The target is a SnoaL-like domain-containing protein from Pelagibacterium.

Target sequence: MKTKITLSGECGNSPKNAFAEKVAVAVLTSDAEMLTQTLTGDCVVAFPDGREARGVEAALAAIAELGAAPEALTITHAITHGRVGAVNGTLVRAGKSVGFAFFLDFKNAKADSIAAIRLYRD

Starting minibinder: SSEAAIRSRVRALRALIEFLRTPGLSEKDLSALVAIMLSVIRLKGMSPVKGYPEVKELRELMKAQGMSPEDIEEIMRAIRESS

Co-folded model of the target and the binder:
């Protein structure tokens, strides 16, 4: 039942890029424990249909509603610049391969907590 | 609704603008950003907002970061053509 995860391999010496990558994985696999430790109390998560979930409890519920963890998840790129991050890749769910992208707003330059996530997916 | 879909597109453009607003993206990160931009543009279908001021701003910021004319035109074409 474990998602087969293939990371970008390009986060190098950038803890912020690696963190952005880990957040994307946590969202797409519904890792509620990691997300609870990472999302700010007033976070906003925006979904492909334009819906927004505000606050950790609502965000976790909406992320869980995205569906079961995918069979496979590949992160292609994970980059950060200033207080923003972006991640893209593909996932396989029910035998279908789809693309995704995330934008992340960090609470501050330390990149230890996420104030906003904006998801784009087929 | 189509208003929500338009807002979602504009938010995606603004997120890209924010990435490009701060100078100093490395050549490697800029290449990755081009790939991410194409992914977002194709996932959202940006042609409905191709005439928006955010698209013009995005073009100017790509130039300011030193993105190649070839990559800039690829992004702009993807915006015009994506549904």
């Amino acid at each position: 039942m474990k998602t087969k995860i293939t990371l970008s391999g390009e986060c190098g010496n950038s803890p912020k890029n690696a963190f952005a990558e880990k957040v994307a994985v946590a969202v797409l696999t519904s890792d509620a424990e990691m997300l609870t430790q990472t999302l700010t109390g007033d976070c906003v998560v925006a979904f492909p249909d334009g819906r927004e979930a505000r606050g950790v409890e609502a965000a976790l519920a909406a992320i869980a509603e995205l569906g079961a963890a995918p069979e496979a998840l590949t992160i292609t790129h994970a980059i950060t610049h200033g207080r923003v991050g972006a991640v893209n890749g593909t996932l396989v769910r029910a035998g279908k391969s789809v693309g995704f992208a995330f934008f992340l707003d960090f609470k501050n330059a330390k990149a230890d907590s996420i104030a906003a996530i904006r998801l784009y997916r087929d | 609704s189509s208003e929500a879909a338009i807002r979602s597109r504009v938010r995606a453009l603004r997120a890209l603008i924010e990435f490009l607003r701060t100078p100093g993206l490395s050549e490697k990160d800029l290449s990755a950003l081009v790939a991410i931009m194409l992914s977002v543009i194709r996932l959202k279908g940006m042609s409905p907002v191709k005439g928006y001021p955010e698209v013009k701003e995005l073009r100017e910021l790509m130039k300011a970061q030193g993105m190649s004319p070839e990559d800039i035109e690829e992004i702009m074409r993807a915006i015009r053509e994506s549904s």

All structures and binding outcomes here are computed predictions, not measurements.

## Candidate 1: L25H + L33F

L25H + L33F underperforms the starting design in silico. The binder's H25 still rests on target H81, and F33 extends the old leucine's contact with target I79 to A86 and F103. However, binder F19 loses target T80 and H81, and binder T22 loses its backbone hydrogen bond to H81. The larger ring may gain its packing at its neighbours' expense.

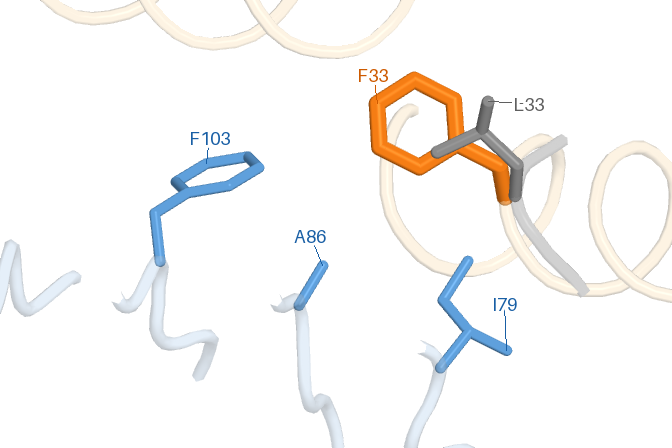
L33F beside target I79, A86 and F103, with the old side chain gray, the new one orange and target residues blue. Each close-up shows one of several predicted models, with close polar atoms joined by dashes; a bond that most other predictions lack is treated as absent in the text.

## Candidate 2: F19L + D29F

F19L + D29F is expected to be a much weaker binder. In helix 1, F19 spreads across target I79 to H81, V84 to A86, and F103, whereas leucine reaches only V84 and F103. The new F29 covers some of the vacated surface, but binder T22 and P23 both lose backbone hydrogen bonds to target H81.

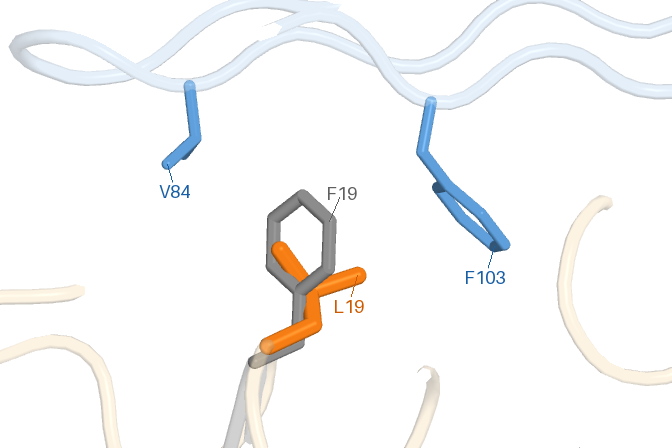
F19L near target V84 and F103, with the old binder laid onto the new pose.

## Candidate 3: K28V + L43Q

K28V + L43Q scores below the incumbent. Valine cannot make the lysine's hydrogen bond to the backbone of target E10. L43, in helix 2, lies against target G99, F100 and Y120 to D122, while the polar glutamine finds no lasting partner. With both contacts gone, the binder sits differently.

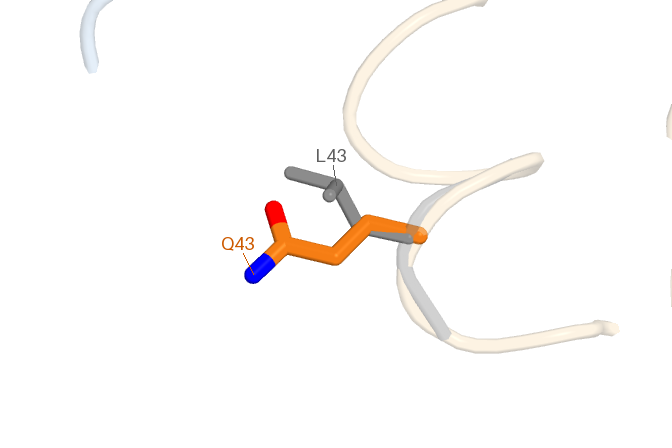
L43Q, with the old binder laid onto the new pose and no target residue close enough to draw.

## Candidate 4: F19A + K44I

F19A + K44I is predicted to be harmful. Alanine only grazes target H81 and V84, leaving most of the ring's footprint bare. Isoleucine packs against target P48 and Y120 but cannot donate the lysine's hydrogen bond to the P48 backbone. Binder S8 picks up a bond there, apparently without making up for the losses.

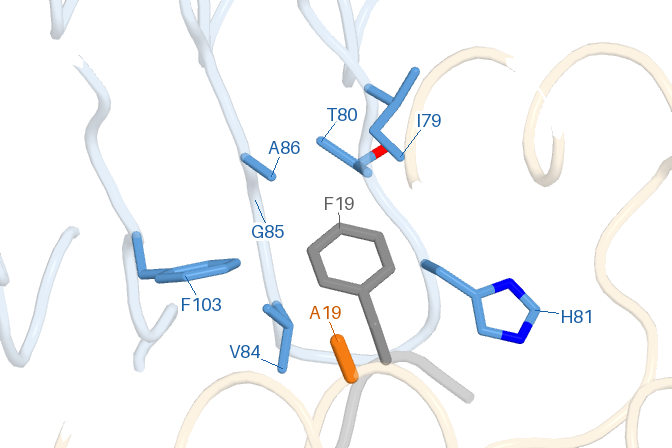
F19A with target I79 to H81, V84 to A86, and F103.

## Candidate 5: K28N + I36W + K44L

K28N + I36W + K44L is far inferior by the score, and no reliable binding arrangement emerges. The incumbent's I36 fits among target H77, I79, A86 and N88, where tryptophan may be too bulky. Two hydrogen-bonding lysines also disappear, so the cause is uncertain.

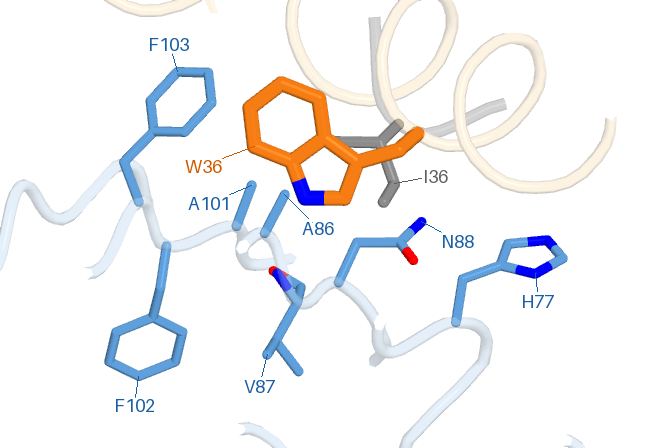
I36W among target H77, A86 to N88, and A101 to F103.

## Candidate 6: S8F + R11Q + I36M

S8F + R11Q + I36M underperforms in silico. Where serine merely brushes the target, F8 packs against A46 to P48, R118 and Y120. But neutral Q11 gives up the salt bridge to target E52, M36 trades target H77 for V87, and binder T22 loses its bond to target H81. Extra hydrophobic contact does not guarantee a better prediction.

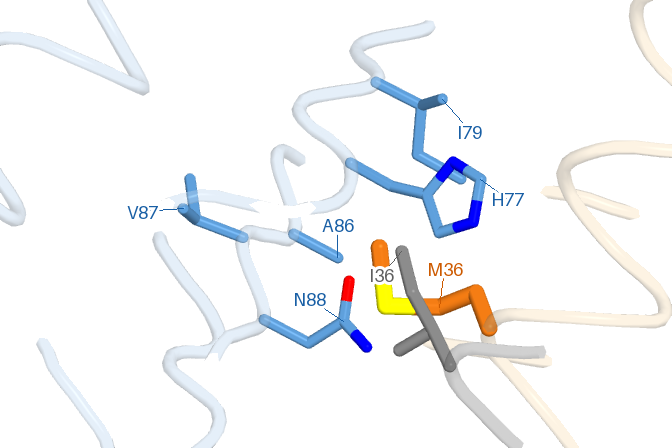
I36M beside target H77, I79 and A86 to N88.

## Candidate 7: T22L + A32I

T22L + A32I scores far below the incumbent, with no dependable placement on the target. In the incumbent, loop residue T22 contacts target H81, and A32 in helix 2 touches target H77. Both replacements are bulkier and purely hydrophobic, which may suit these partly polar surroundings poorly.

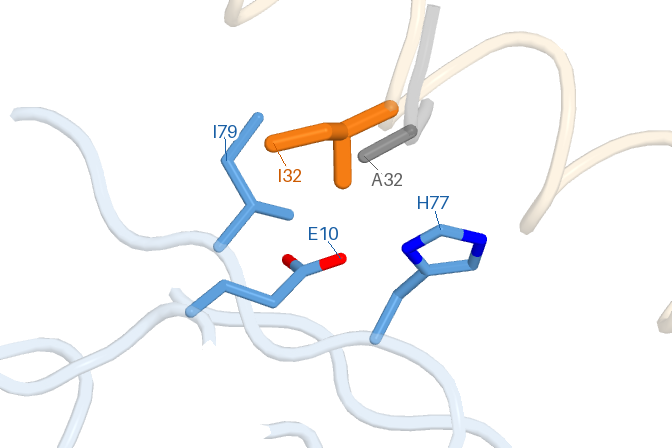
A32I near target E10, H77 and I79.

## Candidate 8: L25Q + A32L

L25Q + A32L is predicted to be very harmful, and its position on the target is unresolved. The edits replace a leucine resting on target H81 with a polar amide and put another branched hydrophobe at binder position 32. That position is a shared suspect with the previous candidate, though neither isolates it.

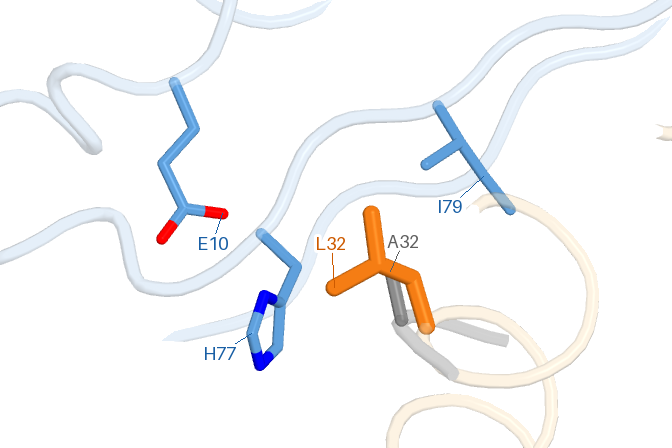
A32L near target E10, H77 and I79.

## Candidate 9: A5E + A32K

A5E + A32K outperforms the starting design in silico and becomes the incumbent. Where alanine touches only target H77, lysine lies along H77 and I79 and forms a salt bridge with E10. So there is room here for a flexible chain with a positive tip. Binder S8 and A12 also gain hydrogen bonds involving target P48 and Y120. E5 makes no persistent contact, making K32 the likelier contributor.

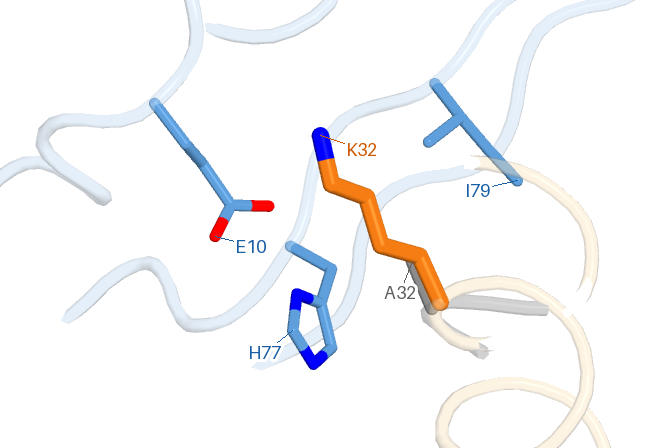
A32K with target E10, H77 and I79.

## Candidate 10: F19L + K32D + K44Y

F19L + K32D + K44Y is expected to bind much more weakly and yields no trustworthy complex. Aspartate puts a negative charge where K32 pairs with target E10, which plausibly turns attraction into repulsion. The broad F19 ring goes too, and a bulky tyrosine replaces the lysine against target Y120.

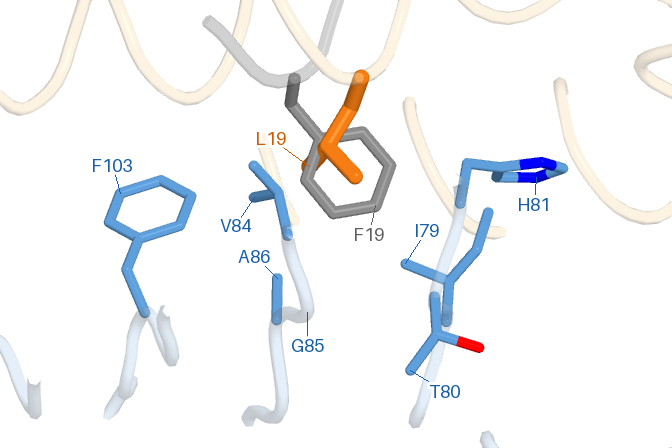
F19L with target I79 to H81, V84 to A86, and F103.

## Candidate 11: R11Q + L43P

R11Q + L43P falls far below the incumbent by the score. Q11 loses the salt bridge to target E52 and hardly reaches R118. P43 abandons the leucine's contacts with target G99, F100, Y120 and D122, and neighbouring binder K44 leaves Y120. Proline lacks a backbone NH and may distort this part of helix 2.

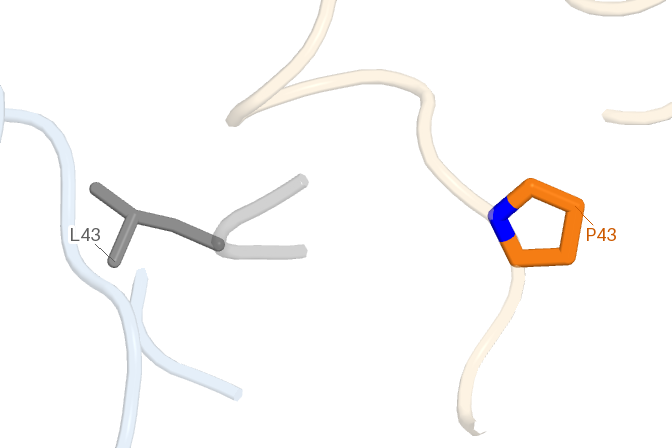
L43P, with the old binder laid onto the new pose and no target residue near enough to show.

## Candidate 12: F19Y + L33M + L43W

F19Y + L33M + L43W underperforms badly in silico. W43 keeps the leucine's partners and adds target R121, while M33 adds target F103. Y19, however, loses target T80, G85 and A86, and binder T22 loses its bond to target H81. The added hydroxyl or the combined bulk may unsettle the fit.

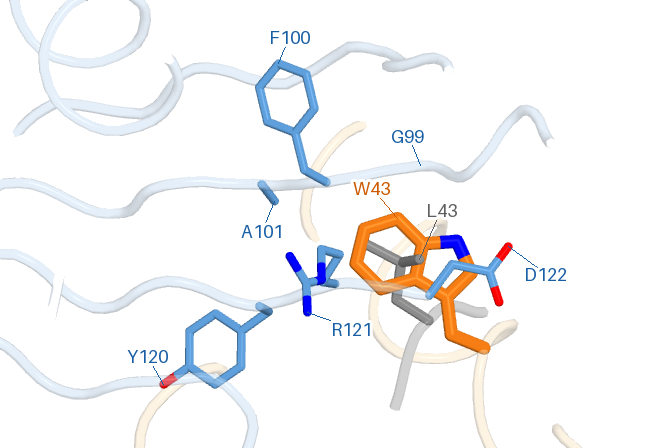
L43W against target G99 to A101 and Y120 to D122.

## Candidate 13: T22H + K44Q

T22H + K44Q is predicted to be helpful, and both edits join the incumbent. Histidine preserves the packing and backbone hydrogen bond with target H81. K44 by now only rests on target Y120, while glutamine also packs on P48 and bonds to its backbone, a natural job for an amide. Binder S8 and S39 gain bonds to target F47 and N88, so the benefit may be distributed.

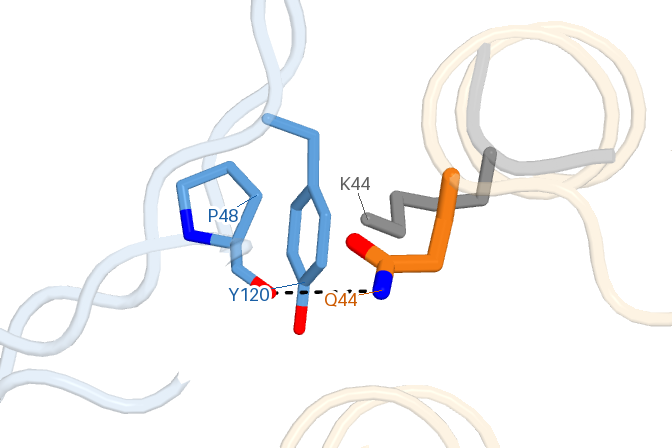
K44Q beside target P48 and Y120.

## Candidate 14: F19E + L43N

F19E + L43N is predicted to be harmless, scoring about level with the incumbent, which stays. E19 keeps only target V84 from the ring's footprint and bonds to the backbone of R83, while N43 retains only target G99. The binder shifts, its V10 reaching target V44 and A46 and its R11 pairing with target D105. This new seating may compensate for the lost hydrophobic packing.

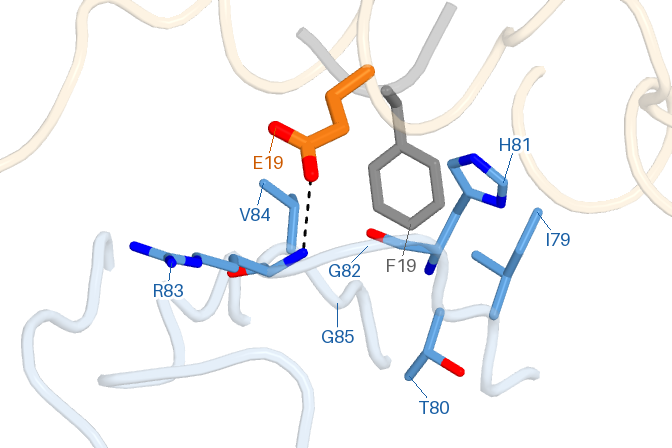
F19E alongside target I79 to G85.

## Candidate 15: R11F + A12D + D29L

R11F + A12D + D29L is far inferior by the score, with no convincing docking. Phenylalanine cannot keep the salt bridge to target E52, and leucine replaces the aspartate beside target I79. A12 sits against target Y120, where burying a carboxylate could be costly.

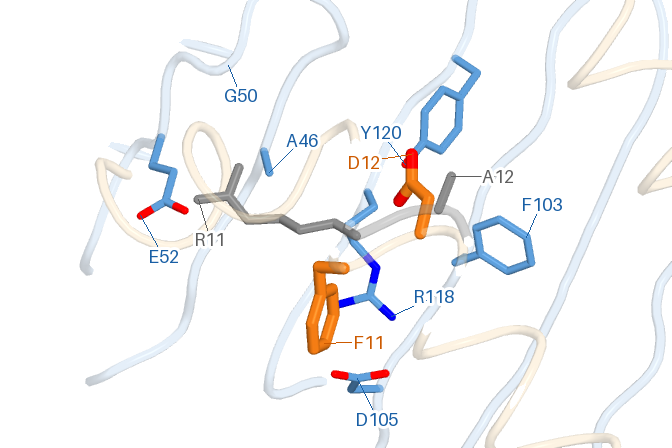
R11F and A12D near target E52, F103, D105, R118 and Y120, with the variant laid onto the earlier design's pose.

## Candidate 16: A12W + A35Q + Q44M

A12W + A35Q + Q44M is expected to be a much weaker binder. W12 adds target F103 to the alanine's contact with Y120, and Q35 settles on target H77. Meanwhile binder A15, E18 and F19 lose target F103, V84 and A86 respectively, suggesting that tryptophan nudges helix 1 aside. Methionine keeps target Y120 but forfeits the hydrogen bond to P48.

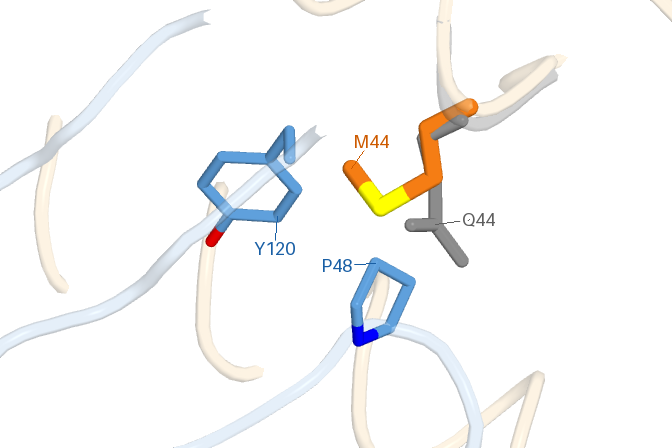
Q44M near target P48 and Y120.

## Candidate 17: R11Q + L43V + K56R

R11Q + L43V + K56R scores above the incumbent, and all three edits are kept. Q11 exchanges the target E52 salt bridge for packing on R118. The smaller V43 holds the leucine's partners except target F100, and R56 in helix 3 has no stable contact. Binder S8 and A12 gain backbone hydrogen bonds to target Y120, though bonds to target F47 and H81 lapse. R11Q also appears in two losing candidates, so its effect may depend on its companions.

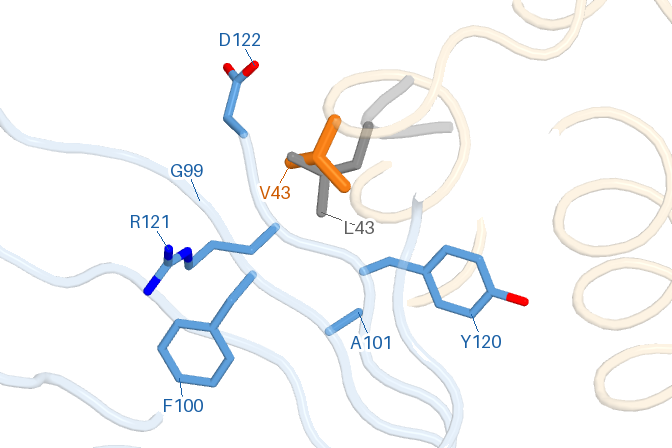
L43V against target G99 to A101 and Y120 to D122.

## Candidate 18: L25V + I36M

L25V + I36M is predicted to be strongly harmful, leaving no well-defined complex. Valine may be too short to replace the leucine on target H81, and flexible methionine may fit less snugly than isoleucine among target H77, I79, A86 and N88.

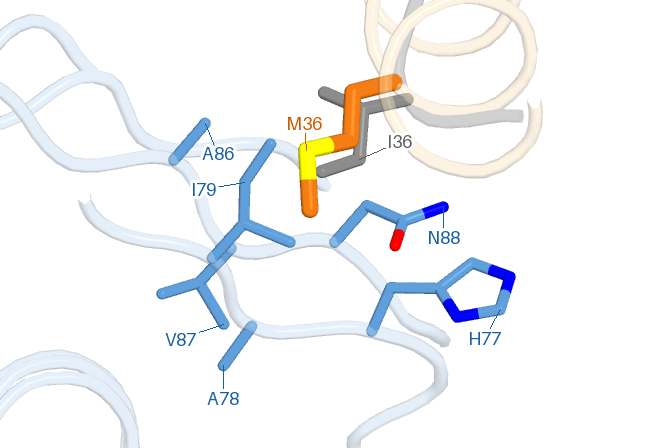
I36M near target H77 to I79 and A86 to N88.

## What the predictions favor

The best design is candidate 17, carrying A5E + R11Q + T22H + A32K + L43V + K44Q + K56R. It scores far above the start, with a confidently modelled interface.

Final sequence: SSEAEIRSRVQALRALIEFLRHPGLSEKDLSKLVAIMLSVIRVQGMSPVKGYPEVRELRELMKAQGMSPEDIEEIMRAIRESS

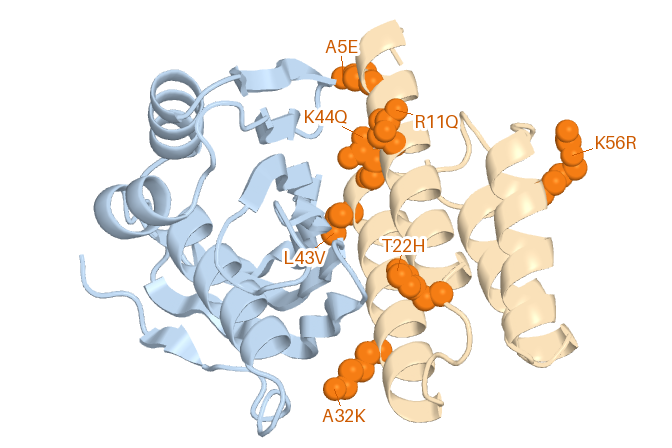
The final complex, with the target pale blue, the binder pale orange and changed side chains as orange spheres.

The predictions favor moderate-sized hydrophobes against the target's strands: binder L33 and I36 around target I79, and A15, L16 and V40 on target F103. Binder F19 covers the patch around target H81 and V84, and its only tolerated replacement comes with a shifted pose. Binder H22, L25 and D29 also meet target H81.

Near target Y120, they favor a small residue at binder position 12, a compact hydrophobe at 43 and a glutamine at 44 that bonds to the target P48 backbone. Binder position 32 does best with lysine facing target E10, whereas the salt bridge from position 11 is dispensable.

Avoid aspartate or branched hydrophobes at binder position 32, proline at 43, tryptophan at 12, 36 or 43, and aliphatic replacements for L25 or F19. Because every candidate combines edits, these preferences remain inferences.